# A helical minibinder against a Stenotrophomonas DUF4156 protein

The target, a DUF4156 domain-containing protein from Stenotrophomonas or one domain of it: MSLVGIAGCSEQVPEVTVPAGMVHGERASPSAVIQKPHVAQGCNLETVNGQPVASLPVQASNGQIALSGWVAGQIDDRGELVGETSLVFSAGPGTTEINVAGADVHHREDVARSLGEPALSAAGFEALLDGSKLSPGTYALTLKRGSYVCAQPFSLQRGN

The starting binder, 64 residues long: SRKEIEEMLEIYMAAFQLYIKEGFTAEELREAFEIMMEFVKDNPELSKGLQEVYEIALEILKSQ

Predicted starting complex, target first:
């Protein structure tokens, strides 16, 4: 309930934070919490056009393709997940890749709890693609967030 | 079936080529391979094929 009180009022530490480097000069406000930067792993494609993904490849047509899921990534020293989600469709070596931006979905406390990583409450995404932009065929679908590339590929079959 | 296995391996190959394009190191490629293997280790034909695809990906990485 960080929105409860006046900022800096009670829960955070006014100058008693972790980092040794907040000393002097930096008083400016030392960060209330310093965490080690790290990379959280994992991702999942959860729905296509509102339906749970039951098997791969997911089936899609030349109409609208709405996708949702989550993807982890880099977590900075303030405990925030860095970067925006993107989805990359690739039909194989030497073929053109199609990139689609994802919109953030911030209410994924289920993911954060499951992986023990609080920053992942912000890991959700929704994406929308006009299926006519994909030629018919089967595509590898790779989920990214900023520089993080989730190593688990998914697949989508764009039928006629 | 054999056709389905071949299609899955093409998908893995496409994924590895994307990772190389994104600048994965050999160690990062190995970590990706290990993650993928956990999903397919119960299928001997697919896991053998994934191993071969991974070895090809390493050769592509070296050639860059």
């Amino acid at each position: 309930m960080s929105l409860v009180g006046i900022a800096g009022c009670s829960e955070q530490v006014p100058e008693v934070t972790v980092p040794a480097g907040m000393v002097h000069g930096e008083r400016a406000s030392p960060s209330a919490v310093i965490q080690k930067p790290h990379v959280a792993q994992g991702c999942n494609l959860e729905t296509v056009n509102g339906q749970p993904v039951a098997s791969l490849p997911v089936q899609a047509s030349n109409g609208q393709i709405a996708l949702s899921g989550w993807v982890a990534g880099q977590i900075d020293d303030r405990g925030e997940l860095v970067g925006e989600t993107s989805l990359v469709f690739s039909a194989g070596p030497g073929t053109t890749e199609i990139n689609v931006a994802g919109a953030d979905v911030h209410h994924r406390e289920d993911v954060a709890r499951s992986l023990g990583e609080p920053a992942l409450s912000a890991a959700g995404f929704e994406a929308l693609l006009d299926g006519s932009k994909l030629s018919p065929g089967t595509y590898a679908l790779t989920l990214k967030r900023g520089s993080y590339v989730c190593a688990q590929p998914f697949s989508l079959q764009r039928g006629n | 079936s054999r056709k389905e296995i071949e299609e899955m391996l093409e998908i893995y190959m496409a994924a590895f080529q994307l990772y190389i394009k994104e600048g994965f190191t050999a160690e990062e490629l190995r970590e990706a391979f290990e993650i993928m293997m956990e999903f397919v280790k119960d299928n001997p034909e697919l896991s053998k094929g994934l191993q071969e695809v991974y070895e090809i990906a390493l050769e592509i990485l070296k050639s860059q």

The site spans several target strands, bearing residues such as Val88, Glu97, Ala140, Thr142 and Lys144, and adjoining loops, including the stretch from Val149 to Pro153. All structures and binding outcomes here are computer predictions, not measurements. Each design applies its substitutions to the incumbent, the best binder so far, and is compared with it.

## The binder's loop and first helix

The first design makes F24L in the binder's loop. The starting binder has no reliable placement on the target, so Phe24 has no known partners. Predicted binding is essentially unchanged, and the starting design stays. The variant also lacks a settled position, so this says little about the residue's role.

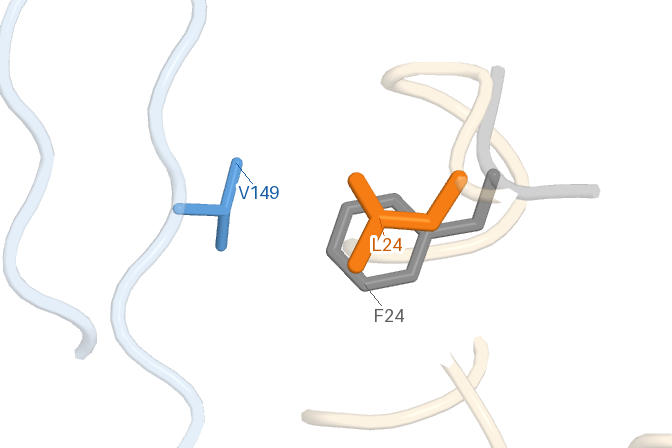
F24L near target Val149, with the old side chain gray, the new one orange and target residues blue. Each close-up shows one of several predicted models, with close polar atoms joined by dashes; the text goes by what most predictions agree on, which may be fewer bonds.

A14L enlarges an alanine in the first helix, likewise without defined contacts. The substitution is predicted to strengthen binding greatly and becomes the incumbent. The binder now docks, with Leu14 against target Ser90, Ala91 and Ala140. These small residues probably leave room for a nonpolar side chain that reaches farther than a methyl group.

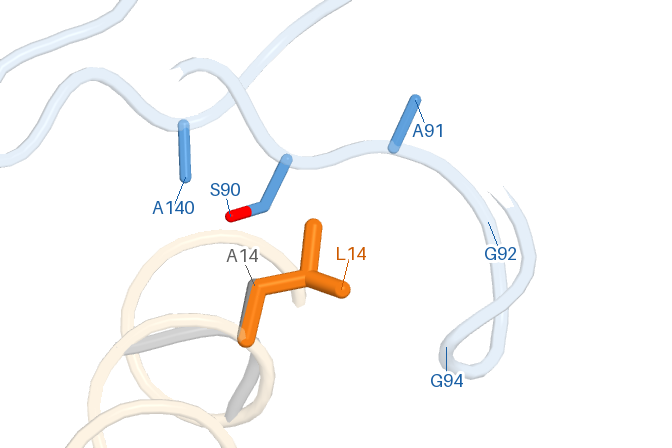
A14L among target Ser90, Ala91, Gly92 and Ala140, with the old binder laid onto the new pose.

F24I replaces the loop phenylalanine, which now rests on target Met22 and Val149. The design comes out far behind in the prediction, and its placement becomes uncertain. Isoleucine is also hydrophobic, so the ring's size or flat shape may matter.

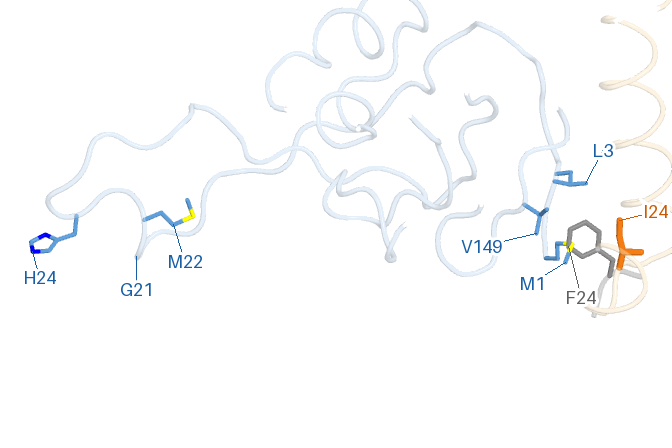
F24I with target residues including Met22 and Val149.

Y12F removes the hydroxyl from a binder ring lying against target Pro153. The change is predicted to be tolerated, without clear benefit, and is not kept. Phe12 preserves the contact, suggesting that the ring does the work, while binder Tyr19 gains a hydrogen bond to the target backbone at Ala151.

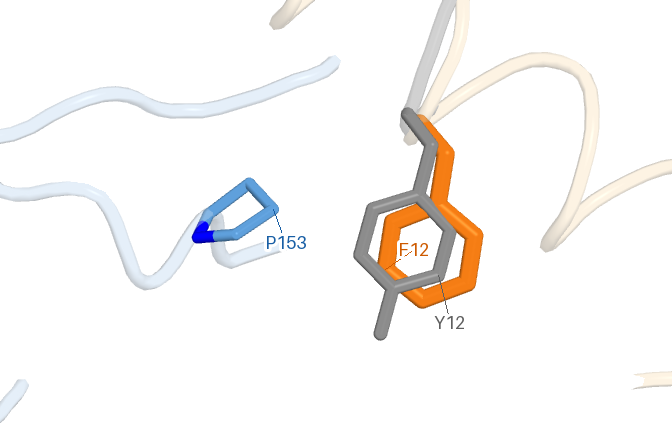
Y12F beside target Pro153.

L14F and F24S come together, altering the leucine on target Ser90, Ala91 and Ala140 and the ring on Met22 and Val149. The modelled interface deteriorates severely, leaving no dependable docking. Crowding at position 14, lost nonpolar surface at 24, or both could be responsible.

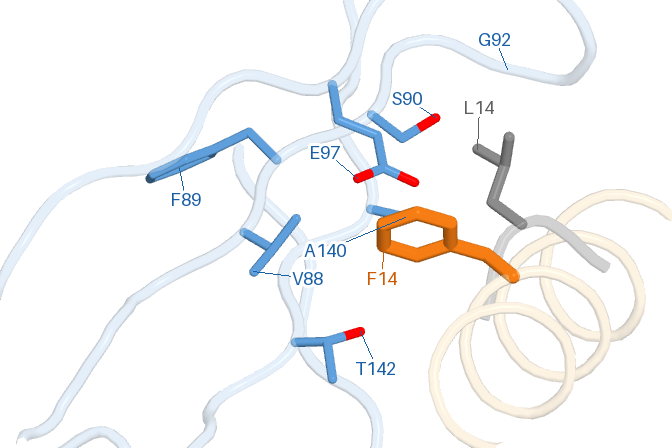
L14F with target residues including Val88, Ser90 and Ala140.

E10D shortens a binder glutamate that has no persistent partner on the target. This is predicted to weaken binding. Asp10 finds no partner either, and the binder shifts. The contacts do not explain the loss, though aspartate's lower helix propensity might.

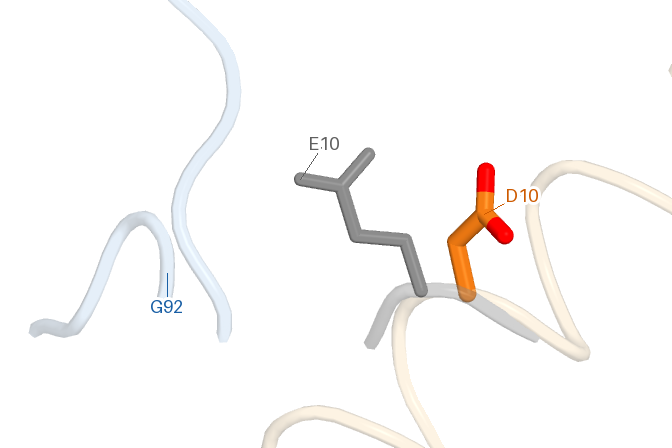
E10D near target Gly92.

L18I rearranges a binder side chain that sits on target Val88 and Thr142. The prediction puts it far below the incumbent, with no well-defined complex. Branching next to the backbone may fit this strand surface poorly and is less favorable in a helix.

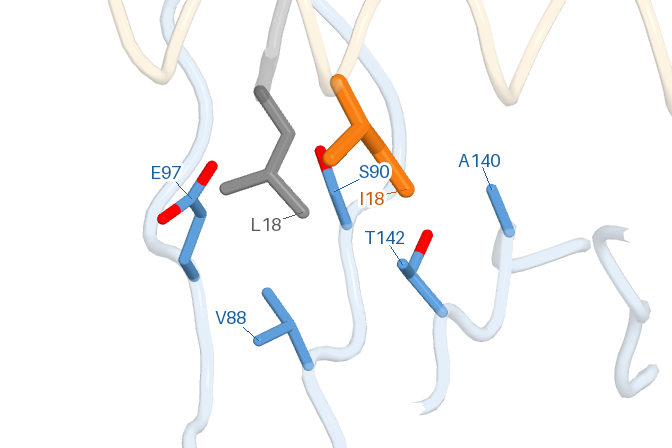
L18I facing target residues including Val88, Glu97 and Thr142.

E10N is paired with Y19V. Binder Glu10 lacks a steady contact, whereas Tyr19 touches target Val149 and hydrogen-bonds to the Cys150 backbone. The pair is predicted to be highly damaging, and no clear binding mode survives. Valine cannot make that side-chain hydrogen bond, but asparagine, a poor helix former, may share the blame.

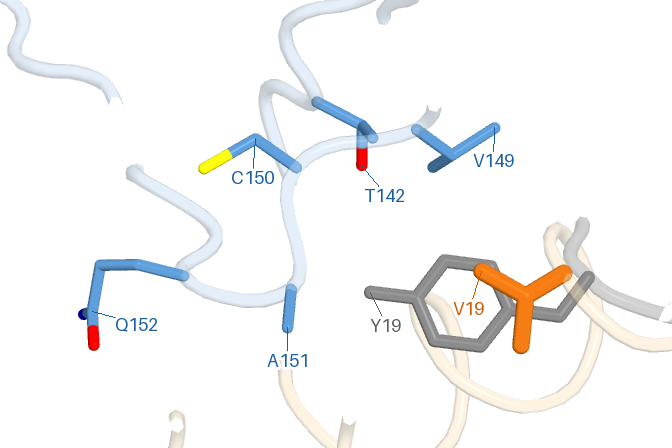
Y19V beside target Thr142 and the Val149 to Gln152 stretch.

F24H puts a different ring in place of the one touching target Met22 and Val149. Predicted binding weakens sharply, and the binder's position is unresolved. Histidine is smaller and more polar, so aromaticity alone seems insufficient for this greasy patch.

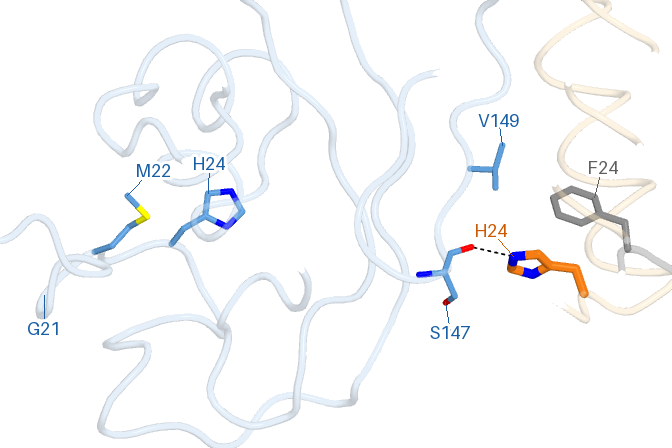
F24H with target residues including Met22, His24 and Val149.

I11Y replaces a binder isoleucine nestled against target Ala140, Pro153 and Ser155. The design scores far below the incumbent in the prediction and no longer docks convincingly. A long, rigid ring is probably too bulky where the helix approaches the target so closely.

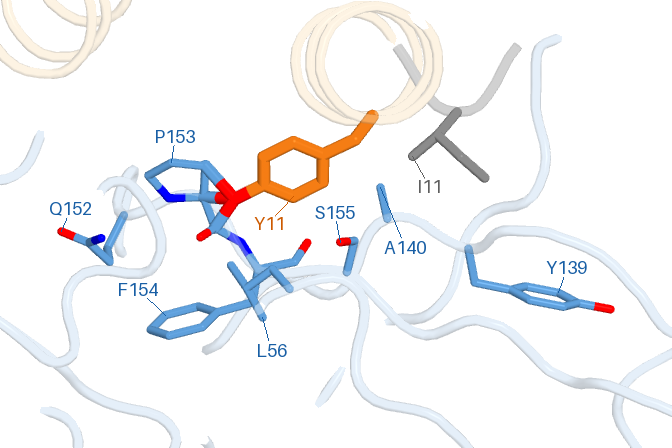
I11Y among target residues including Ala140, Pro153 and Ser155.

## Both helices and the target's Val149 to Pro153 loop

L14F returns alongside A32F. Binder Leu14 lies on target Ser90, Ala91 and Ala140, and Ala32, in the second helix, only grazes Ala151. The modelled interface deteriorates badly, with no trustworthy placement. Either ring could crowd the interface, and since Phe14 is never tested alone, its share remains uncertain.

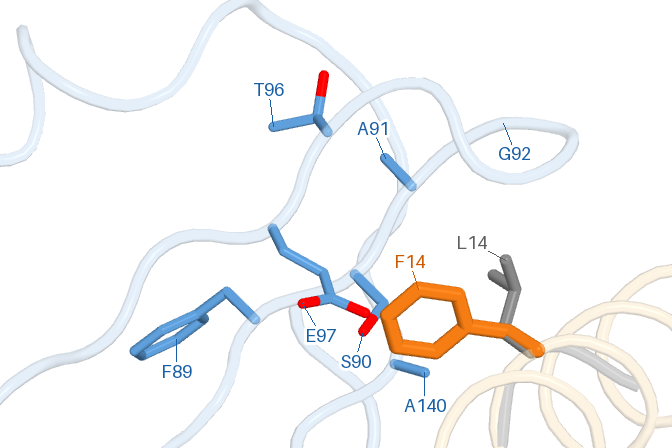
L14F near target Ser90, Ala91 and Ala140, with the variant laid onto the earlier design's pose.

F39N exchanges a second-helix ring that just brushes target Gln152. It is predicted to be strongly advantageous and joins A14L in the incumbent. Asn39 hydrogen-bonds to Gln152. A small amide apparently suits this polar spot better than a large hydrophobic group with little to cover.

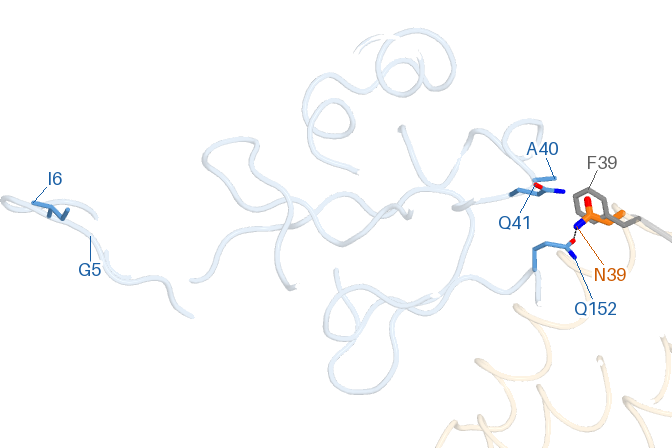
F39N with target residues including Gln41 and Gln152.

L18Y and Y19K alter neighbors in the first helix, where Leu18 touches target Val88 and Thr142 and Tyr19 now touches only Val149. The design comes out ahead in the prediction, and both substitutions are carried forward. Tyr18 keeps leucine's partners, extends to Glu97, Lys144 and Val149, and hydrogen-bonds to Lys144. Lys19 lies along Val149 and Ala151 and hydrogen-bonds to the backbone of Cys150 and Ala151.

The binder also shifts, bringing its Ala32 onto target Ala151 and its Met36 onto Pro153, while Leu14 leaves Ser90. Both new side chains combine nonpolar surface with a polar tip, which plausibly explains the gain, but neither can be credited alone.

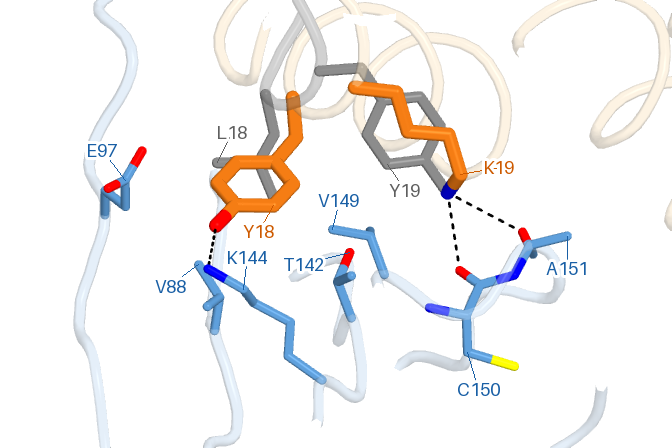
L18Y and Y19K with target residues including Val88, Lys144, Val149, Cys150 and Ala151.

## Along the first helix and around Pro153

E22D and F24L shorten the binder glutamate that forms a salt bridge with target Lys144 and replace the ring on Val149. Together they are predicted to weaken binding substantially. Both contacts persist as the binder shifts, so their presence alone does not explain the result. Shorter side chains may maintain them only at a cost to the fit elsewhere.

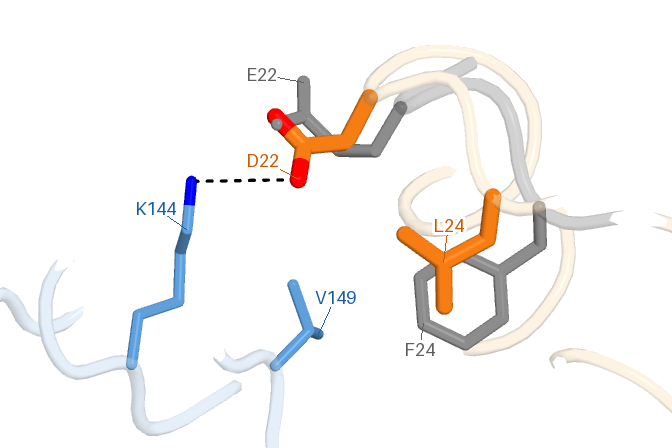
E22D and F24L beside target Lys144 and Val149.

K19I replaces the binder lysine that touches target Val149 and Ala151 and bonds to the backbone of that loop. The design falls behind in the prediction. Ile19 makes no lasting contact, and the binder moves, its Leu14 regaining target Ser90 and its Ala32 losing Ala151. Isoleucine probably lacks both the reach and the hydrogen-bond donor that this loop favors.

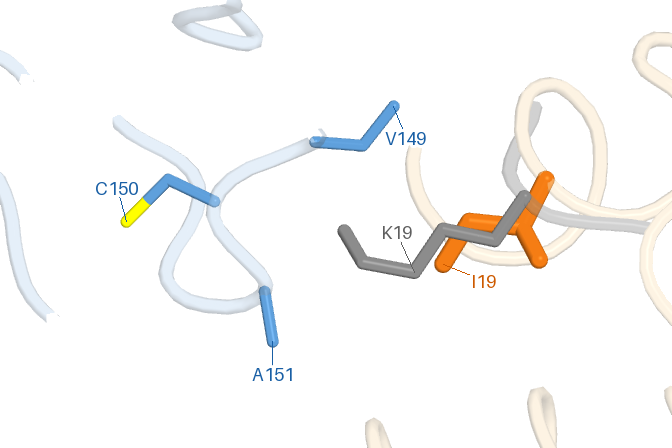
K19I near target Val149, Cys150 and Ala151.

A15V and Y18R change the binder alanine against target Pro153 and the tyrosine that spans Val88, Glu97, Thr142, Lys144 and Val149. The pair is predicted to be very damaging. The binder adopts a different placement, in which neither new residue holds a steady contact. Valine may crowd the proline, or arginine may be a poor replacement for a flat ring beside the positive Lys144.

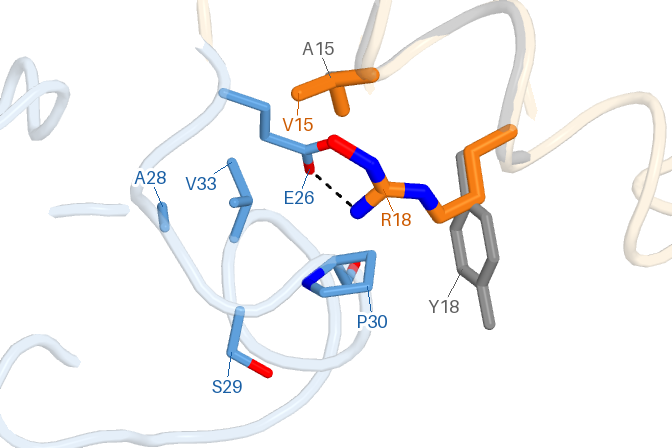
A15V and Y18R near target Glu26, Ala28, Ser29, Pro30 and Val33, with the old binder laid onto the new pose.

Y12W and M36F enlarge binder residues on opposite helices, both touching target Pro153. The modelled interface deteriorates drastically, and the complex is no longer well defined. The added bulk may overfill the space around the proline, though either substitution could be the cause.

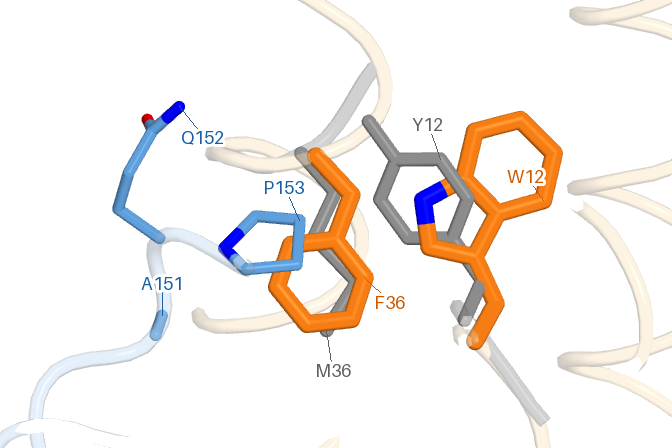
Y12W and M36F around target Ala151, Gln152 and Pro153.

## What this target favors

The best design overall carries A14L, L18Y, Y19K and F39N. It has a confidently modelled interface and is predicted to bind far better than the start.

Its sequence: SRKEIEEMLEIYMLAFQYKIKEGFTAEELREAFEIMMENVKDNPELSKGLQEVYEIALEILKSQ

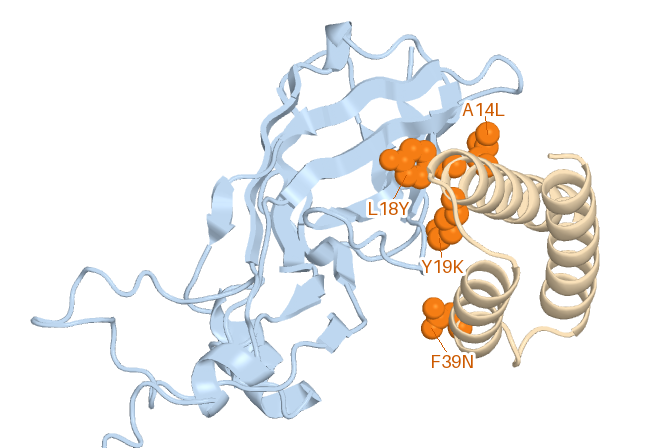
The final complex, with the target pale blue, the binder pale orange and side chains that differ from the start as orange spheres.

On the target's strands, the predictions favor fitted hydrophobic side chains from the binder's first helix: Ile11 at Ala140, Pro153 and Ser155, and Leu14 at Ala91 and Ala140. Binder Tyr18 covers the surface from target Val88 to Lys144, supported by salt bridges from binder Lys21 to target Glu97 and from binder Glu22 to target Lys144.

At the target's loop, they favor a long hydrogen-bond donor at binder position 19, phenylalanine at 24 against Val149, and a small amide at 39 for Gln152. Binder Ala15, Met36 and a ring at 12, either tyrosine or phenylalanine, surround target Pro153, while binder Ala32 and Ile35 meet target Ala151.

The predictions disfavor aspartate at binder position 10, tyrosine at 11, isoleucine at 18, 19 or 24, and histidine at 24. Extra bulk at 12, 14, 15, 32 or 36 and a shorter acid at 22 also warrant caution, although that evidence comes only from paired substitutions.